Antibody Fv mutants against bacterial aspartate 1-decarboxylase

A histidine on a surface loop of bacterial aspartate 1-decarboxylase marks the site considered here, where it meets both the heavy and light chains of an antibody Fv. All structures are computer models, and every binding effect is predicted from them rather than measured.

Target sequence: MLSVFLKAKLHHLTVTAAELNYQGSLTLDPDFMEMVGLRQFEKILVANLENGERFETYAIAGHRGSKVCCLNGATAHKGAVGDRVIVFSFCMLDEAEIESHQPRIAVFGDANAVIRRSPI

Starting Fv: VH: EVQLVQSGAEVKKPGESLKISCKGSGYTFVSYDIGWVRQMPGKGLEWMGMIHPFFLDSYYSEKFKVQVTISADKSISTAYLQWSSLKASDTAMYYCARAFVIQTGFLDYWGQGTLVTVSS VL: DIVMTQTPLSLSVTPGQPASISCRSSQSLIDSYGNKFLHWYLQKPGQSPQLLIYEISNRFSGVPDRFSGSGSGTDFTLKISRVEAEDVGVYYCMQTYELPLTFGQGTKVEIK

Predicted complex (target, then binder):
């Protein structure tokens, strides 16, 4: 039996761009993705703290070091530059994997600076 | 249409200060990085550094990081390159360019250039 | 810093003939996800640089289809299938894999 568990979380990222005429996705700085083991094209759930929207999309890598968080395509209707979001990804675990599982989480502050990570 | 319009040519003496500008239009200015590129007379292109206008944080090539300051005023969609004390060796053409940070950060649109001449 | 090396540094071409410019990087410009960080620019005489090819092989908006890019890993090529008078200038490769961004030395293309 496989159960769905939190794999990765980017907590309180600030949206830096919204591009309606670009591919539907969420563009993230690969430094952010790597902190939590998030991969390009991985399915994600996004929650917007400012407007309460929740939506599914996939992650794509932007330019490293840019601190980008961009709502692309139809997701650009789900928020605005300056909004804070939470990005989740999930995995399927067998019973034997559950006890050893640790989701990877990064918490962001001003200017998309990382203020803590778990596990390190 | 995306445009980057730079301030006009400058003739200066060694030791003087200078601030040249790059105004972006036709896009969401704060969402993309602005890079600065130097071209010395008869020479190739050198990347000097960049700024992310949303967060106002800058990165500098090691060669230039004590020589210039890169800044921006997001209320007027303008990036700046600034010297506190010019040298004759600063005589060059200076370009600004927009980095497409949503993908791989290529420099897609360029300003027309600002010629800076420093002579006694 | 990633070193970008162009060959040749100068090229004289008969109008209507093909031209080929090589660029080599000191490390791979393709990451583990297949993202491509090599781009080509043209600086025509008296003008600012303009983007020709991004991400190895994609022509930028308004760039004629006689320009093509190819390559892998550390070796890249820009080809012009039939050189025209308006193609004269200096061609640069540039990497965006890591900061600082770096350019090749440039290849001057002239009509003979």
């Amino acid at each position: 039996m496989l159960s769905v568990f939190l794999k990765a979380k980017l907590h309180h990222l600030t949206v830096t761009a919204a591009e309606l005429n670009y591919q539907g996705s969420l563009t993230l700085d690969p430094d952010f993705m790597e902190m939590v083991g998030l991969r390009q094209f991985e399915k994600i759930l996004v929650a917007n703290l400012e407007n309460g929207e929740r939506f599914e999309t996939y992650a794509i890598a932007g330019h490293r070091g840019s601190k980008v968080c961009c709502l692309n395509g139809a997701t650009a209707h789900k928020g605005a530059v300056g909004d804070r979001v939470i990005v989740f990804s999930f995995c399927m675990l067998d019973e034997a994997e559950i006890e050893s599982h640790q989701p990877r989480i990064a918490v962001f502050g001003d200017a998309n600076a990382v203020i803590r990570r778990s596990p390190i | 249409e995306v445009q980057l319009v730079q301030s006009g040519a400058e003739v200066k003496k060694p030791g003087e200060s200078l601030k040249i500008s790059c105004k972006g239009s036709g896009y969401t200015f704060v969402s993309y990085d602005i890079g600065w590129v130097r071209q010395m007379p008869g020479k190739g292109l050198e990347w000097m550094g960049m700024i992310h206008p949303f967060f106002l944080d800058s990165y500098y090539s090691e060669k230039f990081k004590v020589q210039v300051t890169i800044s921006a005023d997001k209320s007027i969609s303008t990036a700046y390159l600034q010297w506190s004390s010019l040298k004759a060796s600063d005589t060059a053409m200076y370009y600004c360019a927009r980095a497409f940070v949503i993908q791989t950060g290529f420099l897609d649109y360029w300003g027309q250039g600002t010629l800076v001449t420093v002579s006694s | 810093d990633i070193v970008m090396t162009q060959t040749p540094l100068s090229l004289s071409v008969t109008p209507g003939q093909p031209a080929s410019i090589s660029c080599r990087s000191s490390q791979s410009l393709i990451d583990s996800y297949g993202n491509k960080f090599l781009h080509w620019y043209l600086q025509k005489p008296g003008q600012s640089p303009q983007l020709l090819i991004y991400e190895i092989s994609n022509r930028f908006s308004g760039v004629p289809d006689r320009f093509s890019g190819s390559g892998s890993g550390t070796d890249f090529t820009l080809k012009i299938s039939r050189v025209e008078a308006e193609d004269v200038g200096v061609y640069y490769c540039m990497q965006t894999y890591e900061l600082p961004l770096t350019f090749g030395q440039g290849t001057k293309v002239e009509i003979k």

The prefixes H: and L: denote the binder's heavy and light chains, and residues without a prefix belong to the target. Numbering runs sequentially along each chain and follows no antibody convention. In the starting model, CDR-H3 lies between Y22 and the histidine, H63. CDR-H1 meets T16, A17 and E19, CDR-H2 covers a patch that includes T14, K67 and V81, and the light chain reaches Q40 and H63.

The first mutant, H:D57N, replaces a CDR-H2 aspartate that forms a salt bridge with K67. For this variant, predicted binding to the target is worse, and the starting design is retained. The asparagine cannot be placed reliably, but since it keeps the size of aspartate and removes the charge, lost attraction to K67 is the likely cause.

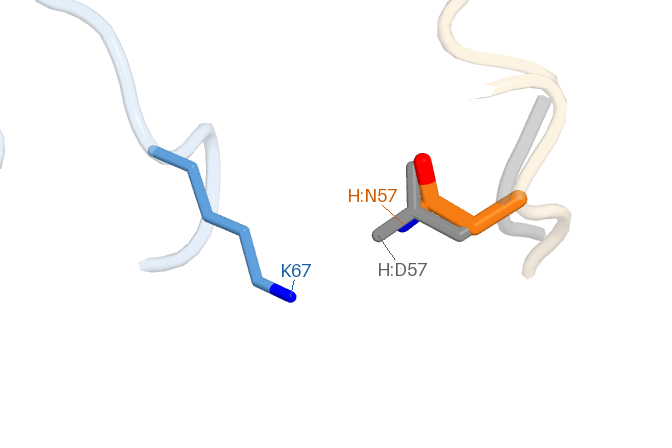
H:D57N beside K67, with the old side chain in gray, the new one in orange and the target in blue. Each close-up shows one of several predicted models, with close polar atoms joined by dashes; the discussion ignores those that don't recur across predictions.

H:F54L changes a CDR-H2 phenylalanine that rests against T14 and V81. After this edit, the binder is expected to hold the target far more tightly than the starting design does, and the leucine is kept. It lies against T16 and V81, while H:V101 loses its packing against H63. The smaller side chain may settle more easily in this version of the loop, although the contacts do not explain so large a gain.

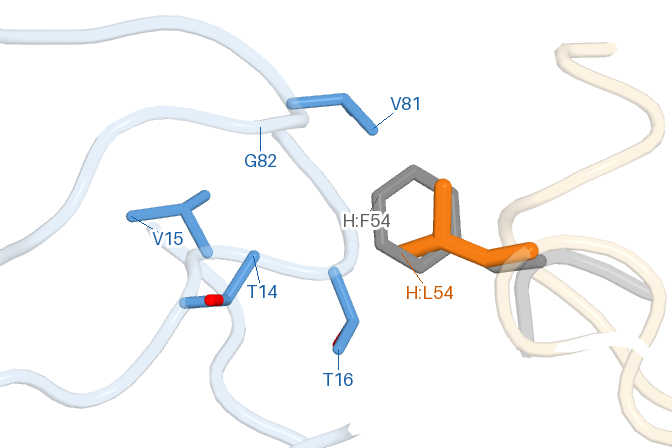
H:F54L with target residues T14, T16 and V81.

H:T104I alters a CDR-H3 threonine whose backbone hydrogen bonds to H63. Relative to the best design so far, the mutant is predicted to bind far worse, and it is dropped. No dependable bound arrangement emerges. A larger side chain with no hydroxyl may be hard to accommodate so close to the H63 loop.

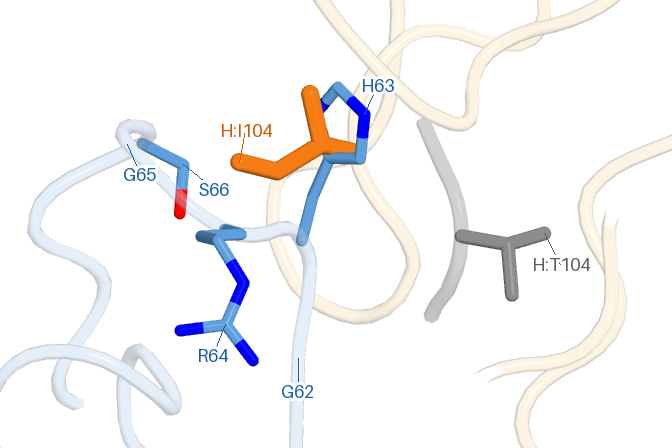
H:T104I laid onto the earlier design's pose, beside target residues G62 to S66.

H:F100N/H:I102P/H:Q103L edits CDR-H3 residues that all touch Y22. H:I102 also contacts E19, T27 and C70, and H:Q103 hydrogen bonds to Y22 and, backbone to backbone, to H63. The model says this combination greatly weakens the interface, so it is discarded. Its pose is uncertain. Proline could distort the loop, but the loss cannot be assigned to any single edit.

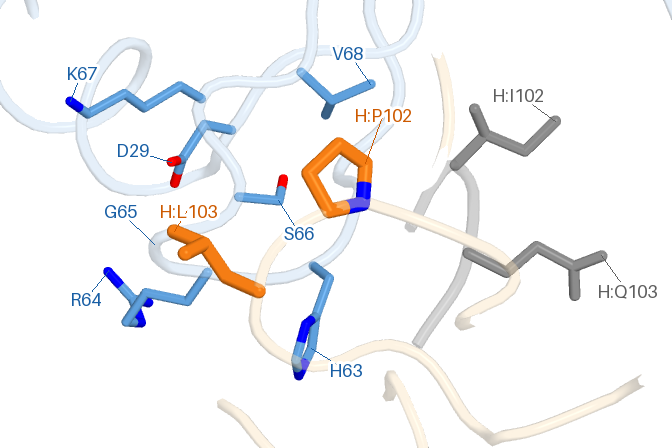
H:I102P and H:Q103L laid onto the earlier design's pose, with target residues D29 and H63 to V68.

H:V101P replaces a CDR-H3 valine that leans on S66 and shares a backbone hydrogen bond with H63. The modelled complex holds together far less tightly than that of the best design so far, and valine stays. The new contacts cannot be read with confidence. Proline lacks an amide hydrogen and restricts backbone angles, which may force the loop out of its binding shape.

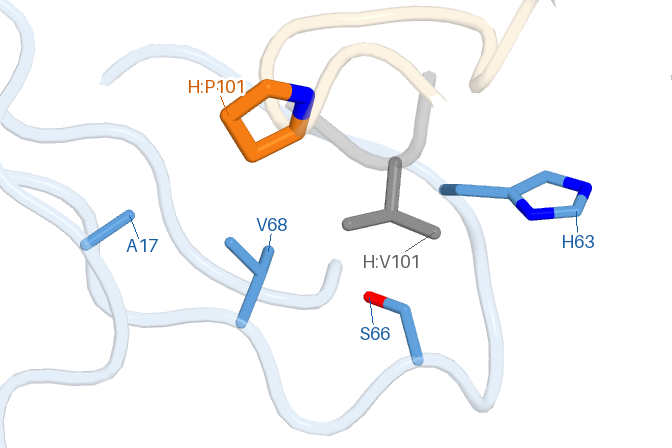
H:V101P with target residues A17, H63, S66 and V68.

H:H52N changes a CDR-H2 histidine that hydrogen bonds to the backbone of S66. The predicted outcome, compared with the best design so far, is a gain, and the edit is carried forward. The asparagine only grazes S66, and H:V101 loses its contacts with H63 and S66. However, H:I102 now reaches A17, and L:N35 bonds to the backbone of A61, so the benefit may come from a resettling of the wider interface.

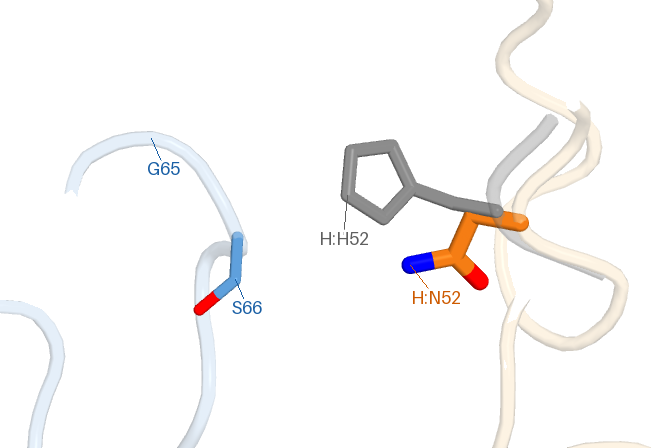
H:H52N beside target residues G65 and S66.

H:Y59H/H:I102F alters a CDR-H2 tyrosine that brushes G65 and K67, and the isoleucine seated among A17, E19, Y22, T27, V68 and C70. For this variant, computed binding is about the same, and neither edit is adopted. The histidine skims G65, while the phenylalanine keeps the patch except for Y22 and T27. H:N52 and H:V101 gain hydrogen bonds to the H63 loop as the light chain loses those to Q40 and A61, so the changes may cancel.

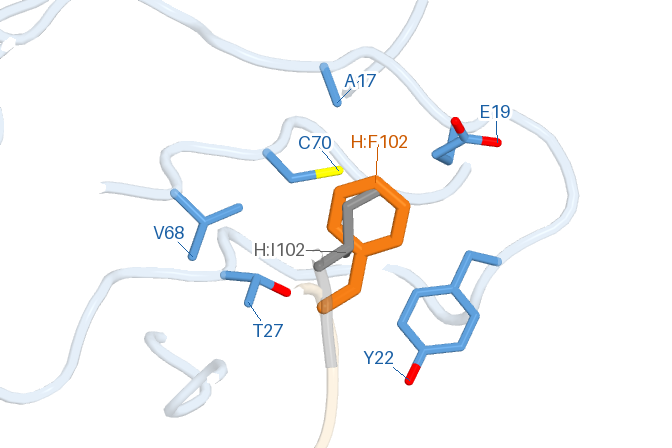
H:I102F among target residues A17, E19, Y22, T27, V68 and C70.

H:D57G/H:F100S/L:T96A replaces the salt-bridge partner of K67, a ring lying against Y22, and a CDR-L3 residue whose backbone bonds to H63. After these edits, the binder is predicted to hold the target far more loosely than the best design so far does, and all are set aside. The model finds no convincing pose. Losing the charge at H:57 plausibly contributes, as with H:D57N, but the effects are not separated.

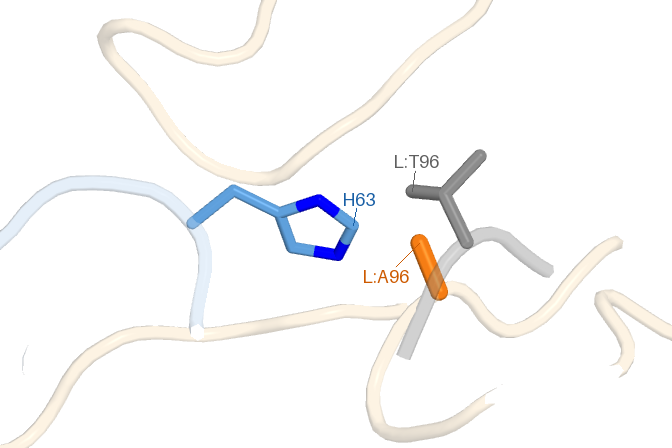
L:T96A beside target residue H63.

H:D33F changes a CDR-H1 aspartate that has no consistent contact with the target. Relative to the best design so far, the mutant is expected to bind better, and it takes over. The new ring packs against S66, and H:V101 recovers its contacts with H63 and S66, although L:N35 lets go of A61. Phenylalanine probably fills useful space, and it may also spare the cost of burying an unpaired charge.

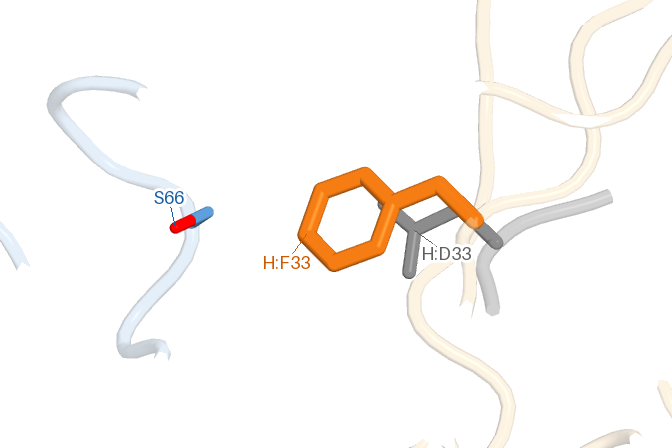
H:D33F beside target residue S66.

H:L54F puts the original phenylalanine in place of the leucine lying on T16 and V81. The model says this leaves the strength of the interface about the same, so leucine remains. The ring touches T14, T16 and V81, while H:F55 loses T14 and H:N52 gains a bond to the S66 backbone. The earlier advantage of leucine thus seems to depend on its surroundings, which now include H:N52 and H:F33.

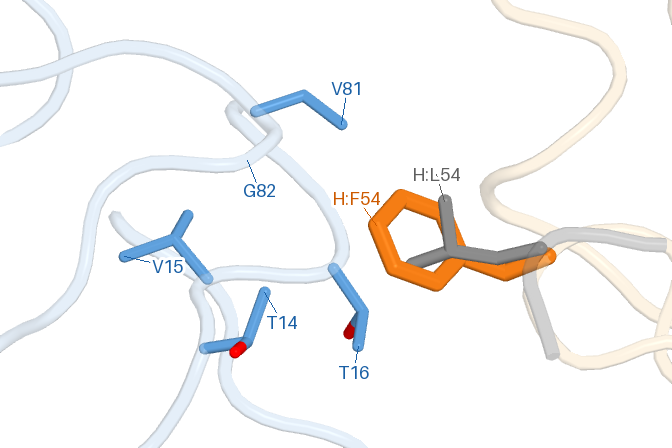
H:L54F with target residues T14, T16 and V81.

H:F55Y adds a hydroxyl to a CDR-H2 ring nestled among T14, T16, K67, A111 and N112. The resulting complex is predicted to be less tight than that of the best design so far, and the edit is rejected. Tyrosine retains only K67 and A111, and H:L54 comes away from V81. The hydroxyl apparently lacks room or a partner, shifting the ring and its neighbour.

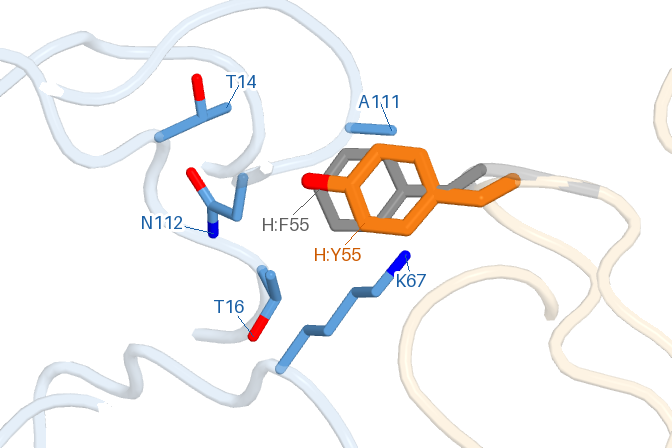
H:F55Y among target residues T14, T16, K67, A111 and N112.

H:D57E/H:G105S lengthens the acid paired with K67 and replaces a CDR-H3 glycine that scarcely reaches H63. Against the best design so far, the computed outcome is a gain, and both edits are kept. Glutamate preserves the salt bridge, and serine packs against H63 and hydrogen bonds to it. L:N35 regains A61, while H:V101 again loses H63 and S66. Either the longer reach to K67 or the added bond could account for the improvement.

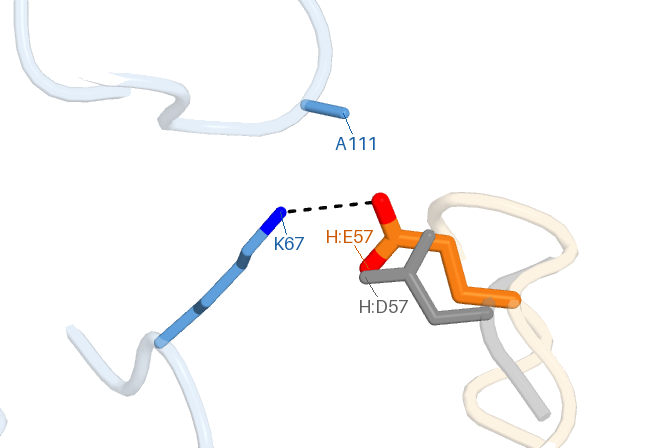
H:D57E with target residues K67 and A111.

H:Q103R replaces the glutamine that hydrogen bonds to Y22 and pairs with the backbone of H63. For this variant, modelled binding is essentially unchanged, and glutamine is retained. Arginine keeps the backbone bond but not the bond to Y22, which suggests that the latter is dispensable.

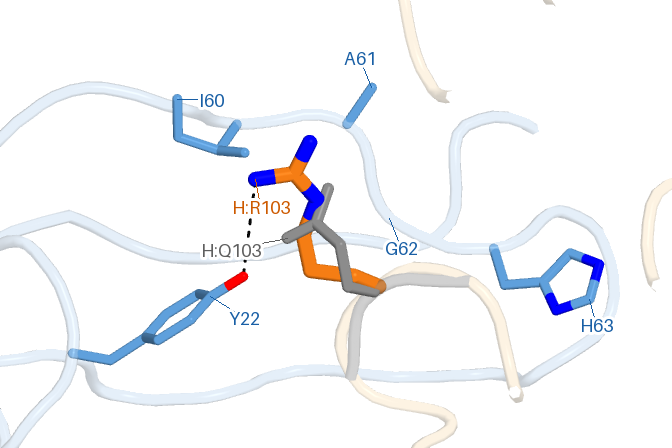
H:Q103R with target residues Y22 and I60 to H63.

H:S31Q enlarges a CDR-H1 serine that touches A17 and bonds to the backbone of T16. After this edit, the binder is expected to hold on about as tightly as the best design so far, which stays in place. Glutamine contacts A17 and V81 and hydrogen bonds to E19 and the A18 backbone. These additions may merely offset the lost T16 bond and the lost contact between H:I102 and T27.

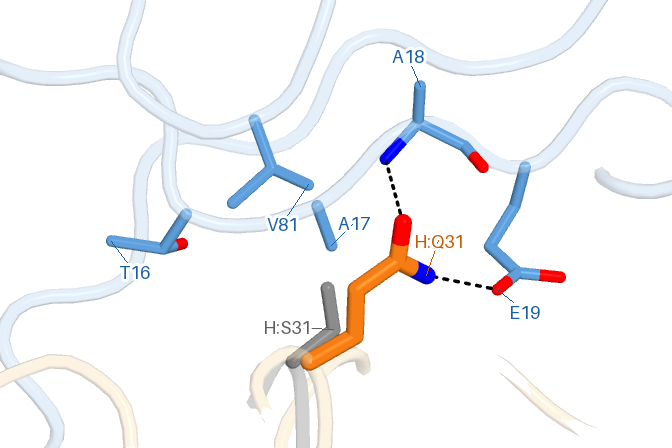
H:S31Q with target residues T16 to E19 and V81.

H:L54V/H:E57Q shortens the leucine on T16 and V81 and neutralizes the glutamate paired with K67. Relative to the best design so far, predicted binding is far worse, and the mutant is dropped. Valine touches the same residues as leucine, while glutamine offers K67 a hydrogen bond in place of the salt bridge. H:V30 gains V81, and H:S31 loses its bond to T16. The missing charge is a likely cause, given H:D57N, though valine may contribute.

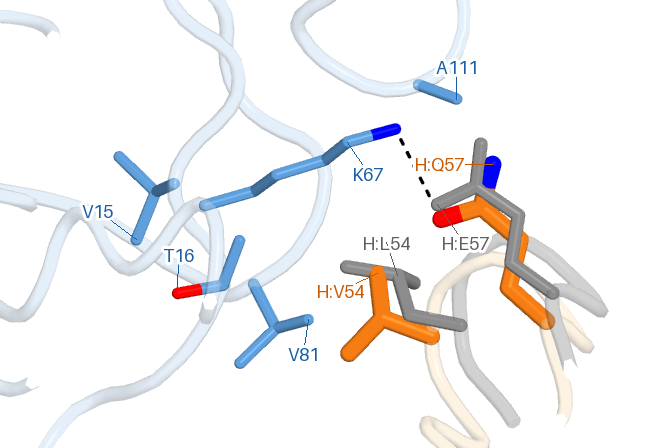
H:L54V/H:E57Q with target residues T16, K67, V81 and A111.

H:F55Y is now made alongside H:E57 and H:S105, with the phenylalanine still contacting T14, T16, K67, A111 and N112. The model says the edit sharply weakens the interface, and phenylalanine stays. Tyrosine holds only A111, and H:L54 again loses V81. A similar disruption in both backgrounds suggests that the patch itself suits the hydroxyl poorly.

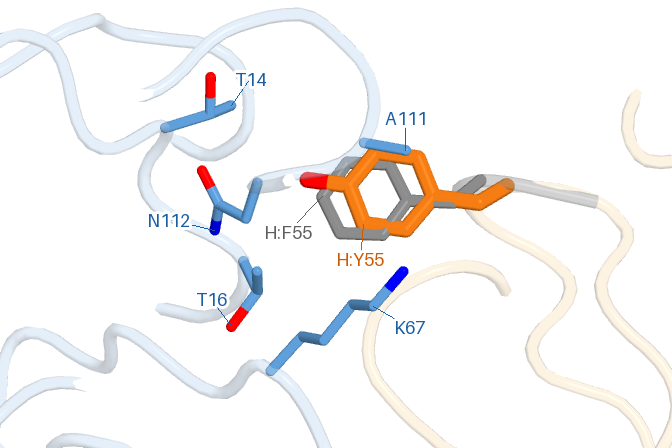
H:F55Y with target residues T14, T16, K67, A111 and N112.

H:F100N/H:Q103K/H:S105G changes the ring resting on Y22, the glutamine bonded to Y22 and the H63 backbone, and the serine bonded to H63. The complex is predicted to be tighter than that of the best design so far, and all the edits are kept. Asparagine now hydrogen bonds to Y22, while lysine packs against it and keeps the backbone bond. Glycine has little contact with H63, but H:V101 again bonds to and packs against that residue. H:Y32 gains packing against E19, and L:N35 loses A61. The exchange of polar and packing roles around Y22 may help, although no edit is tested alone.

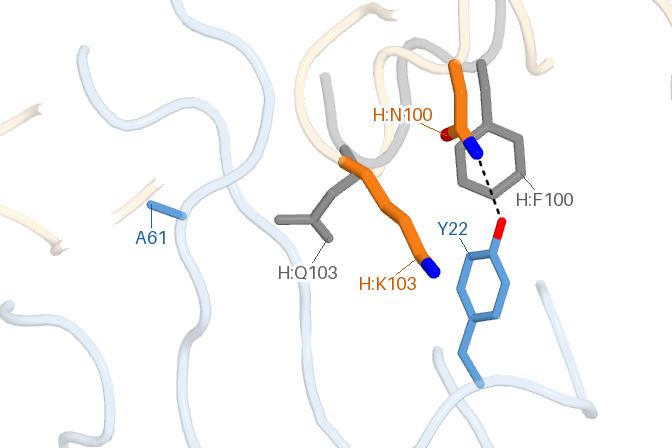
H:F100N and H:Q103K with target residues Y22 and A61.

This last mutant is the best design overall, with a confidently modelled interface and far better predicted binding than the start. It differs from the starting Fv by H:D33F/H:H52N/H:F54L/H:D57E/H:F100N/H:Q103K.

Final Fv: VH: EVQLVQSGAEVKKPGESLKISCKGSGYTFVSYFIGWVRQMPGKGLEWMGMINPLFLESYYSEKFKVQVTISADKSISTAYLQWSSLKASDTAMYYCARANVIKTGFLDYWGQGTLVTVSS VL: DIVMTQTPLSLSVTPGQPASISCRSSQSLIDSYGNKFLHWYLQKPGQSPQLLIYEISNRFSGVPDRFSGSGSGTDFTLKISRVEAEDVGVYYCMQTYELPLTFGQGTKVEIK

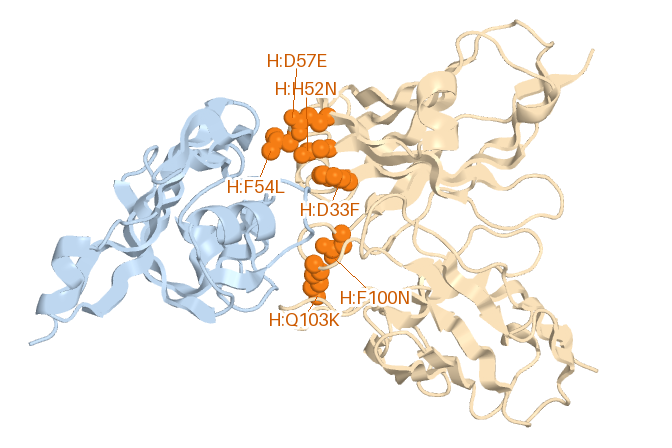
The whole final complex, with the target in pale blue, the binder in pale orange and the side chains that differ from the start as orange spheres.

Against this target, the predictions favor an acid at H:57 to pair with K67, and phenylalanine at H:55 to fit among T14, T16, K67, A111 and N112. Nearby they favor phenylalanine at H:33 against S66, asparagine over histidine at H:52, and a hydrophobic residue at H:54 over V81, where leucine matches or exceeds phenylalanine depending on its neighbours. CDR-H3 does best with a backbone able to hydrogen bond to H63, supported by L:T96 and L:F37, and with a bulky nonpolar side chain at H:102 toward A17 and C70. Y22 accepts different combinations of packing and hydrogen bonding from H:100 and H:103, with asparagine and lysine in the best design. The predictions argue against neutralizing H:57, and against tyrosine at H:55, proline at H:101 or isoleucine at H:104.